# Designing a minibinder against amylo-alpha-1,6-glucosidase

The target is amylo-alpha-1,6-glucosidase from Gammaproteobacteria, possibly a single domain of it.

Target sequence: MSENRQHRLEIYEPYDYDGRNPLAVTGKGLIRGANGAFYYLLESEDGPFRIGDQEIRQLLVLPRYASDPPSTMQENSCTVNIELVRSDVTLQPGVVFSYNDVEHWGVGKITLA

Starting binder: SMEISREELLEFRDKLIELWAEGDPRKLARFVMSVLFVLEHYFPSNVDDPKEKAEVFAYFNKYNDEIERKIPNITREEVGKLLIVALTIIKGLL

Modelled complex:
Amino acid sequence: MSENRQHRLEIYEPYDYDGRNPLAVTGKGLIRGANGAFYYLLESEDGPFRIGDQEIRQLLVLPRYASDPPSTMQENSCTVNIELVRSDVTLQPGVVFSYNDVEHWGVGKITLA
Amino acid sequence: SMEISREELLEFRDKLIELWAEGDPRKLARFVMSVLFVLEHYFPSNVDDPKEKAEVFAYFNKYNDEIERKIPNITREEVGKLLIVALTIIKGLL
């Protein structure tokens, strides 16, 4: 079992994001999408993030560049694509998530805190 | 590491068509970006030439940041062009 890690997620996109930046998040582990892709499941540390009218508790990230393996997100600094997990869904490591439960939102940089 | 399956490619195709019909260009553009990044990461290794993979995604890799910045203001015509790219890649992999 991997140990949960503390991260900072700096938001680059959307440009008009006006919330806390960087976000304080806990890495929960790898999770698979219905297509077989691995994402890194992140959870808010200090209560939900406000994104528009949504309160978001969980995010998924995927390396933005194909040259970066998924392990980079957990162990190093990595530019990532960010998916929002719907507020009425709670995901766990090791399950397979549906793309109906998430929405592509932006771009950021994940680093160890 | 898994390679993307035929079933998963068909699921991407079907969702792309559904979102096109729904008619929200921003929502479709966001999903197209997710699909293209996933396909690039999980492109089937049974393609004979790694240079072919690089060529398929060369345009996307060059312009993906610009496309990302445009999404909040993307038009249906513009996202239709991105949709065609994604569907063409999926068709080639099927």

Every structure and outcome here is a computed prediction, and none has been measured.

## 1. R30Q/F31V

The first candidate removes a charge and an aromatic ring from binder helix 2. The starting design has no reliable docked position, so neither old residue has assignable contacts. The candidate comes out behind in the prediction. It is just as impossible to place with confidence, so contacts cannot explain the difference. The start remains the incumbent, the best design so far.

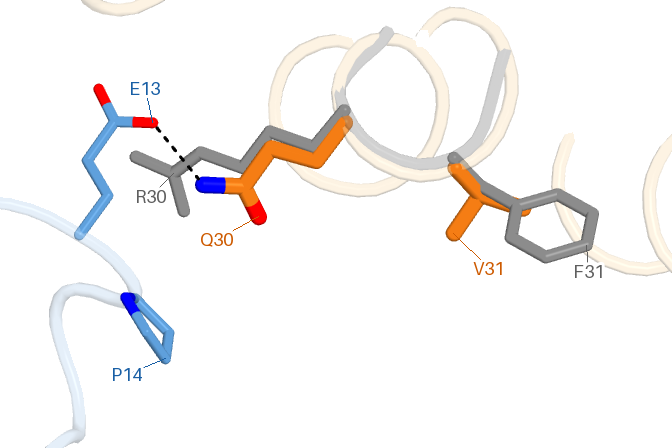
R30Q/F31V near target E13 and P14, with the old binder laid onto the new pose, old side chains in gray, new ones in orange and target residues in blue. Throughout, dashed lines are the polar contacts of just the one model drawn; only those that persist from model to model count as bonds in the text.

## 2. P44Y/N64A

Binder P44 in helix 2 becomes tyrosine, and N64 in helix 3 becomes alanine, again with no earlier contacts to consult. This pair comes out ahead and becomes the incumbent. The binder now docks, with Y44 against target A66 and S67 and the backbone of A64 hydrogen-bonded to target R64. Replacing proline may steady the helix while adding a packing surface, but either mutation could be responsible.

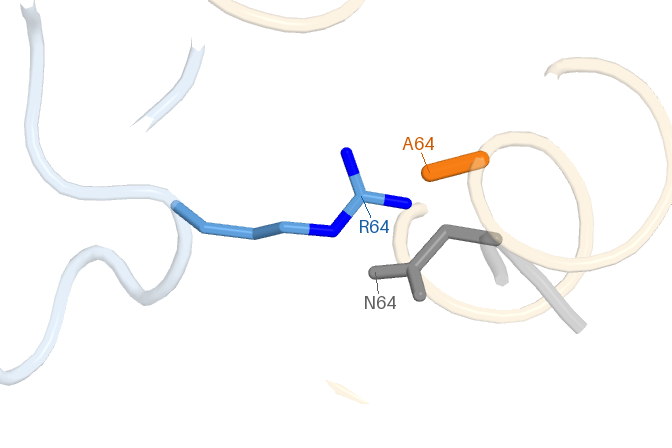
N64A beside target R64.

## 3. H41K/D65A

Binder H41 rests against target L62, P63 and A66 and hydrogen-bonds to the P63 backbone, while binder D65 forms a salt bridge with target R64. With lysine and alanine in their places, the candidate falls behind in the prediction. Its placement becomes uncertain, perhaps because lysine cannot reproduce the ring's fit, because the charge pair is gone, or both.

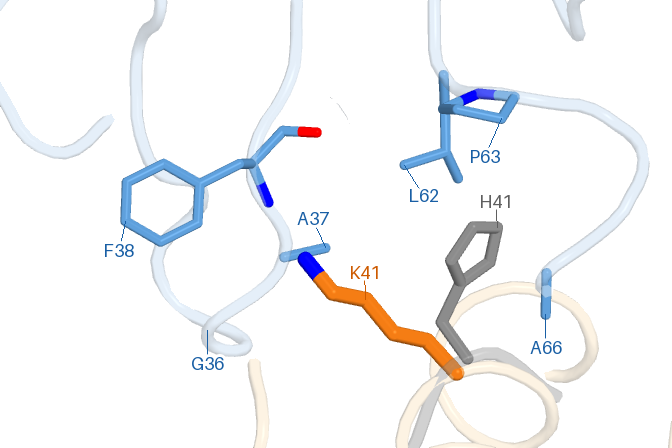
H41K, with the variant laid onto the earlier design's pose, near target L62, P63 and A66.

## 4. Y44E

Glutamate replaces the binder tyrosine that lies against target A66 and S67. The prediction puts this candidate behind, and it no longer docks reliably. The single mutation suggests that this target loop suits a broad ring better than a charged group that prefers water.

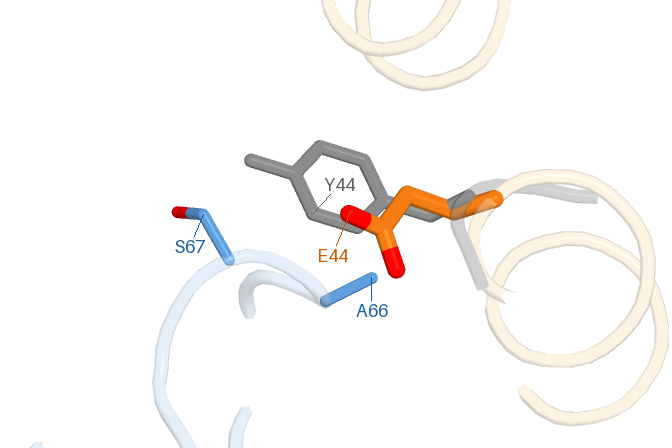
Y44E beside target A66 and S67.

## 5. F37V

Binder F37, in helix 2, contacts target R64, N81 and H104. Shrunk to valine, it yields a candidate that comes out far ahead in the prediction and takes over as incumbent.

V37 still meets target R64 and N81, and its neighbors rearrange. Binder F31 reaches target H104, binder M33 moves from H104 to target R64, and binder R30 settles against target W105. Binder V38 leaves target Y99, and binder E68 loses its hydrogen bond to H104. The bulky phenylalanine probably kept the helix from seating well.

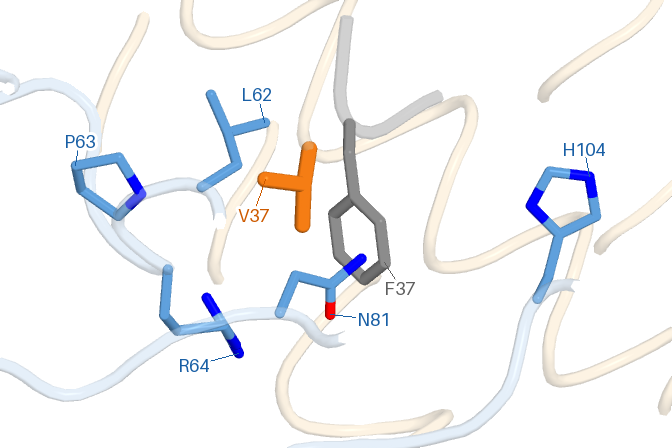
F37V among target L62, P63, R64, N81 and H104.

## 6. E40D/Y44R

Binder E40 touches target A66 and hydrogen-bonds to its backbone, and binder Y44 covers target A66 and S67. Shortening the acid and exchanging the ring for arginine leaves the candidate far behind. No dependable docking remains. Aspartate may fall short of the backbone, and arginine may pack poorly here, but their effects cannot be separated.

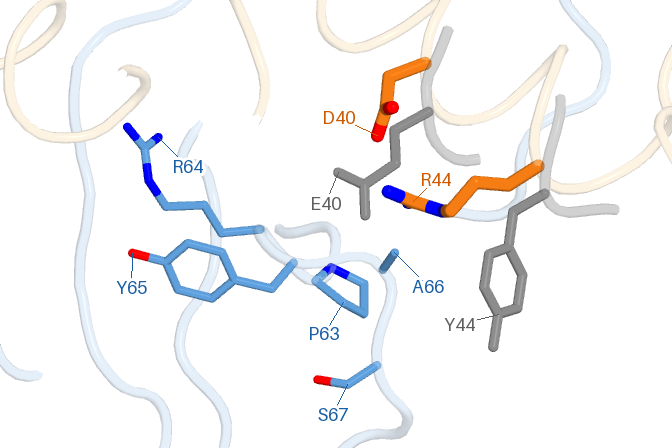
E40D/Y44R along target residues P63 to S67.

## 7. A58K/A64L

Two alanines in binder helix 3 grow larger: A58, which has no consistent target partner, and A64, which only grazes target R64. The candidate comes out behind. K58 stays unengaged and L64 packs against target R64. Other contacts appear, including a salt bridge from binder R26 to target E13, but binder E40 loses its bond to the target A66 backbone. That loss may outweigh the gains.

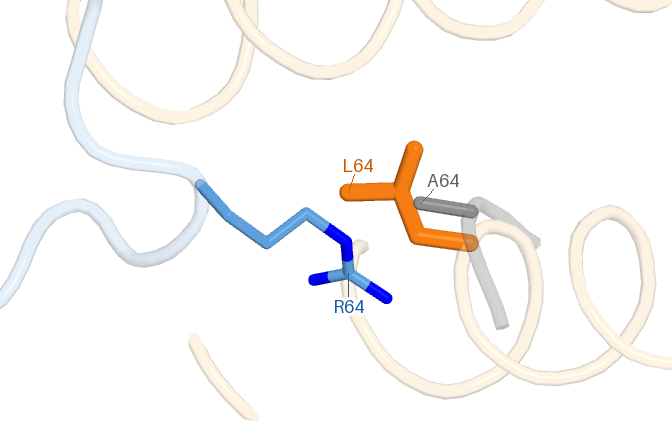
A64L beside target R64.

## 8. R30P/E40A

Binder R30 and E40 lie against target W105 and A66, respectively, each hydrogen-bonding to its partner's backbone. With proline and alanine substituted, the design lands far behind in the prediction and cannot be placed with confidence. Both polar side chains are gone, and proline may also distort helix 2.

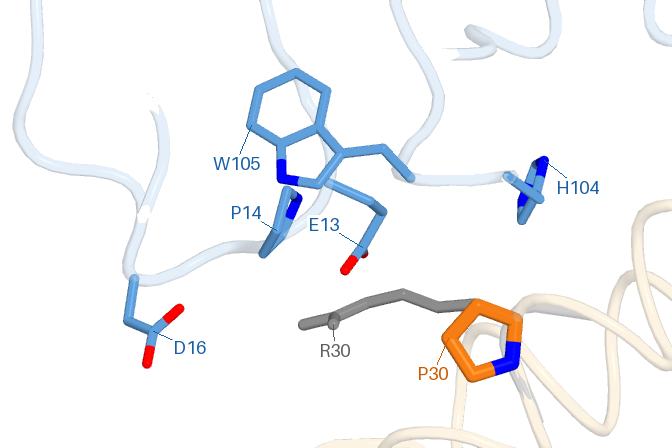
R30P near target E13, P14, H104 and W105.

## 9. M2Y/F12Y

Tyrosine replaces both binder M2, a loop residue touching target G36 and A37, and binder F12, which meets target N35 and Y99 from helix 1. The result is about level, and the incumbent stays. Y2 keeps the same partners, while Y12 retains only Y99. Largely preserved packing may explain why so little changes.

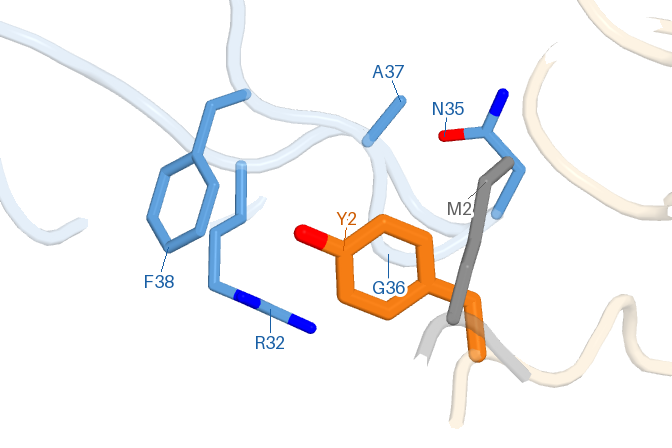
M2Y near target N35, G36 and A37.

## 10. V38I

Binder V38, which touches target N35 from helix 2, gains one carbon. The candidate comes out roughly even and is not kept. I38 contacts target Y99 instead, and binder R30 picks up target P14. The position seems to tolerate either branched hydrophobic side chain.

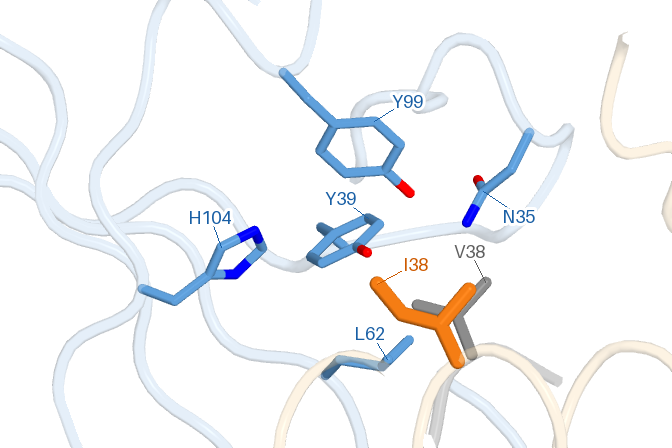
V38I among target N35, Y39, L62, Y99 and H104.

## 11. E40A

This time binder E40, the partner of the target A66 backbone, changes alone. The prediction places the candidate far behind. A40 makes no lasting contact, and packing is lost between binder R30, M33 and H41 and target W105, R64 and P63, respectively. Helix 3 gains contacts with target R64, Y65 and A66, without making up the deficit. The glutamate probably anchors helix 2 to this loop.

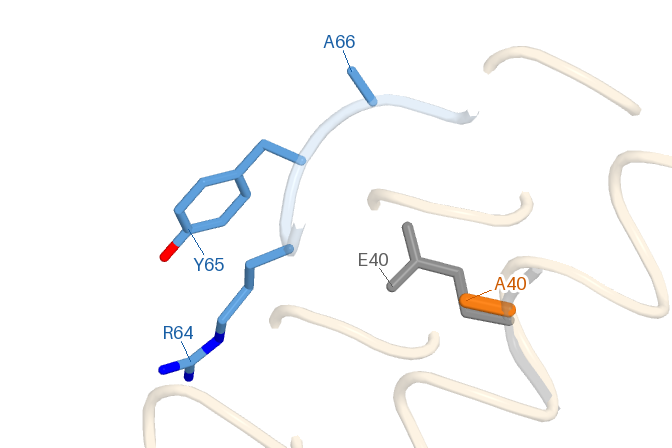
E40A beside target R64, Y65 and A66.

## 12. N61D

In helix 3, binder N61 hydrogen-bonds to target R64 and leans on target Y65. Aspartate has nearly the same shape but a negative charge. It comes out far behind in the prediction. D61 forms no salt bridge with R64, loses the hydrogen bond and only brushes Y65, while binder F57 leaves target S67. A nearby arginine does not guarantee a charge pair, and the acid may be costlier to shield from water than the amide.

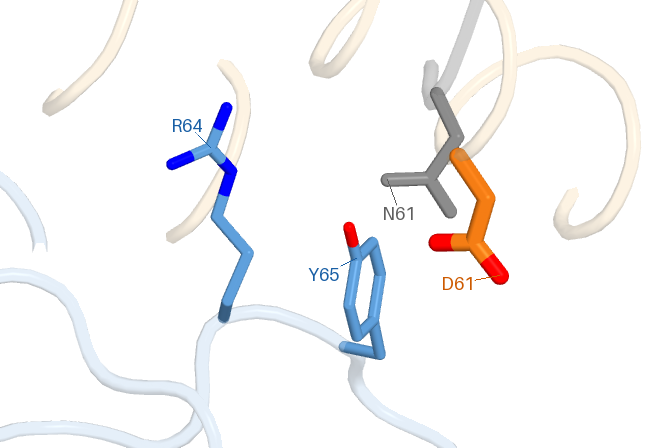
N61D beside target R64 and Y65.

## 13. F57A/A64Y

This candidate moves aromatic bulk along helix 3. Binder F57 lies against target Y65 and S67, whereas binder A64 scarcely reaches target R64. The exchange comes out far behind. Y64 packs against target R64 and Y65, but A57 disengages, binder N61 loses its bond to R64, and binder M33 leaves target R64 and V107. The cause could be the missing ring, crowding around the arginine, or both.

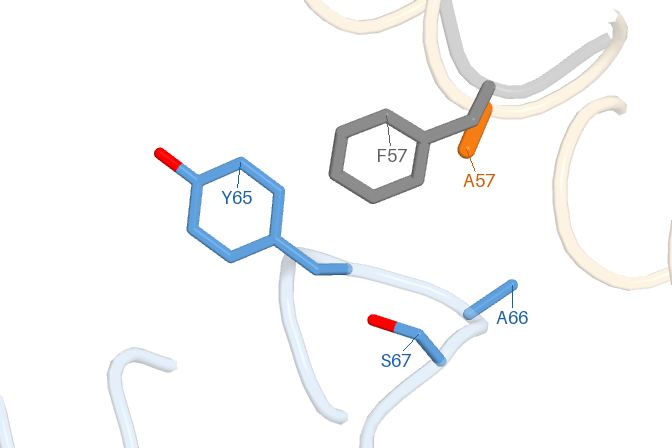
F57A near target Y65, A66 and S67.

## 14. F12Y/F57E

Two binder phenylalanines become more polar: F12, against target N35 and Y99, and F57, against target Y65 and S67. The candidate comes out ahead in the prediction, and both mutations are carried forward.

Y12 keeps its partners and adds a hydrogen bond to N35, E57 hydrogen-bonds to the backbone and side chain of S67, and binder R26 now packs against target Y15. F12Y brought no gain alongside M2Y, which hints that E57 matters, although neither mutation is tested alone.

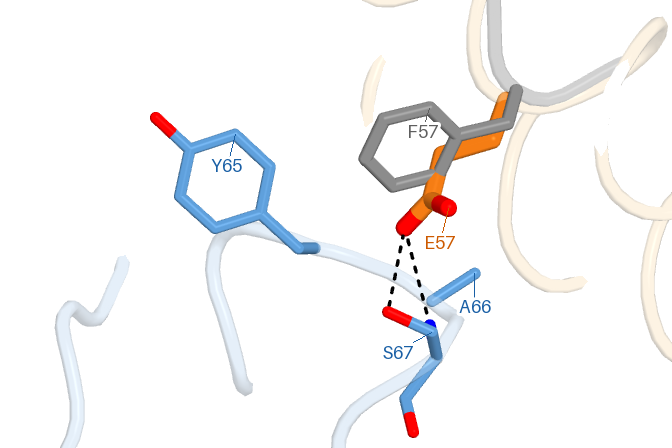
F57E near target Y65, A66 and S67.

## 15. R30Y/D65W

Aromatic rings replace binder R30, which rests on target W105, and binder D65, which pairs with target R64. This candidate finishes behind the new incumbent. Y30 touches target W105 and G106, and binder E57 gains a bond to the target A66 backbone, but W65 only skims target R64 and Y65. The lost salt bridge is a plausible cost.

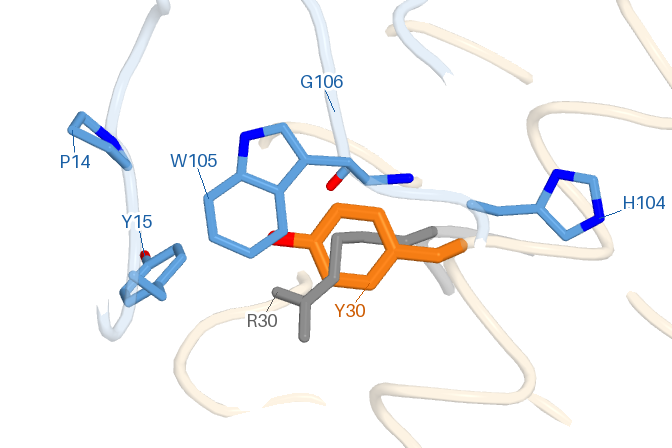
R30Y near target Y15, H104, W105 and G106.

## 16. R26T/Y44Q

At opposite ends of helix 2, binder R26 packs and hydrogen-bonds with target Y15, and binder Y44 covers target A66 and S67. Threonine and glutamine put the design behind in the prediction. T26 loses touch with the target, Q44 keeps only A66, and binder E57 loses its bond to the S67 side chain. Binder R30 gains a salt bridge to target E13 and contact with target P14, apparently too little to offset the smaller side chains.

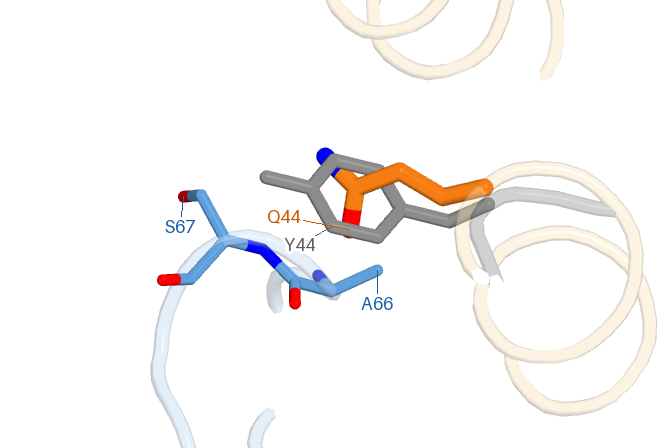
Y44Q beside target A66 and S67.

## 17. E57F/E68Q

Binder E57, hydrogen-bonded to target S67, returns to phenylalanine. Binder E68, which forms a salt bridge with target R64 and touches target V107, becomes neutral. The pair comes out behind. F57 again packs against target Y65 and S67, Q68 shifts to target E13, and binder R26 stops packing against target Y15. Losing either acid's polar contacts could account for the result.

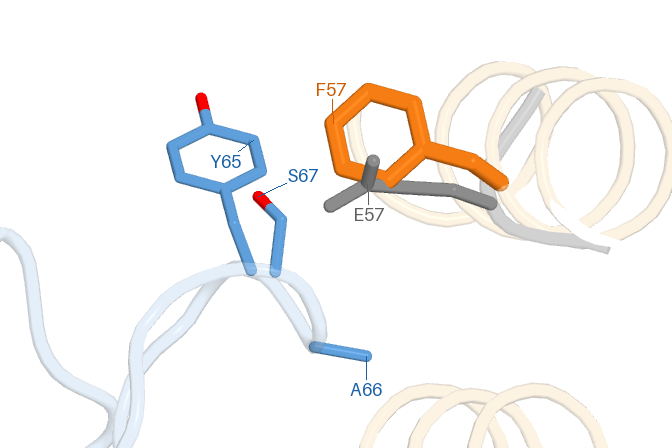
E57F near target Y65, A66 and S67.

## 18. S34T/N61L

Binder S34, in helix 2, hydrogen-bonds to target E83 and H104, while binder N61 bonds to target R64 and touches target Y65. With threonine and leucine, the candidate comes out far behind in the prediction. T34 keeps E83 and meets target Y99 but loses H104. L61 packs against R64 and Y65 without a hydrogen bond, and contacts around target N35 also shift. Added hydrophobic surface seems a poor substitute for these polar links, though neither mutation can be blamed alone.

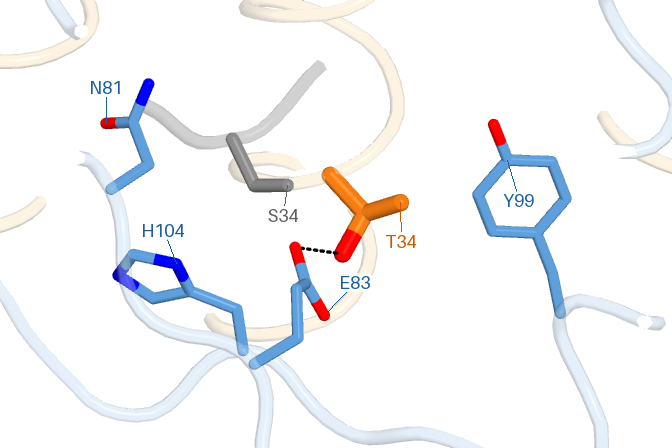
S34T among target N81, E83, Y99 and H104.

## The final design and what the target favors

Candidate 14 is the best overall. It carries F12Y/F37V/P44Y/F57E/N64A, has a confidently predicted interface and comes out far ahead of the start.

Final binder: SMEISREELLEYRDKLIELWAEGDPRKLARFVMSVLVVLEHYFYSNVDDPKEKAEVEAYFNKYADEIERKIPNITREEVGKLLIVALTIIKGLL

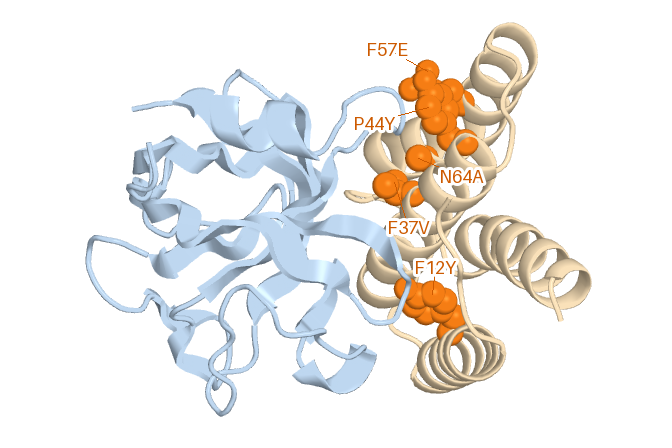
The final complex, with the target in pale blue, the binder in pale orange and side chains that differ from the start as orange spheres.

The predictions favor a binder that grips the target loop from R64 to S67 with well-placed polar groups. Single mutations give the clearest support to binder E40, which reaches the target A66 backbone, and to the neutral amide of binder N61, which bonds to target R64. Paired mutations suggest keeping binder E57 for target S67, binder D65 and E68 for salt bridges to target R64, and binder H41 for the target P63 backbone.

Along binder helix 2, size matters. The predictions prefer a compact valine at 37, facing target R64 and N81, and a tyrosine at 44, over target A66 and S67. Less directly, they support serine at 34 for target E83 and H104, and arginines at 26 and 30 for target Y15 and W105. Binder positions 2, 12 and 38 appear tolerant of the hydrophobic or aromatic alternatives tried.

The changes to avoid in the binder are a bulky ring at 37, shortening at 40, and charge at 44 or 61. Large residues at 64 and proline at 30 are also suspect, though seen only in pairs. Several candidates gain packing and still fall behind, so the predictions favor preserving the hydrogen bonds and salt bridges to the target loop over simply adding contact.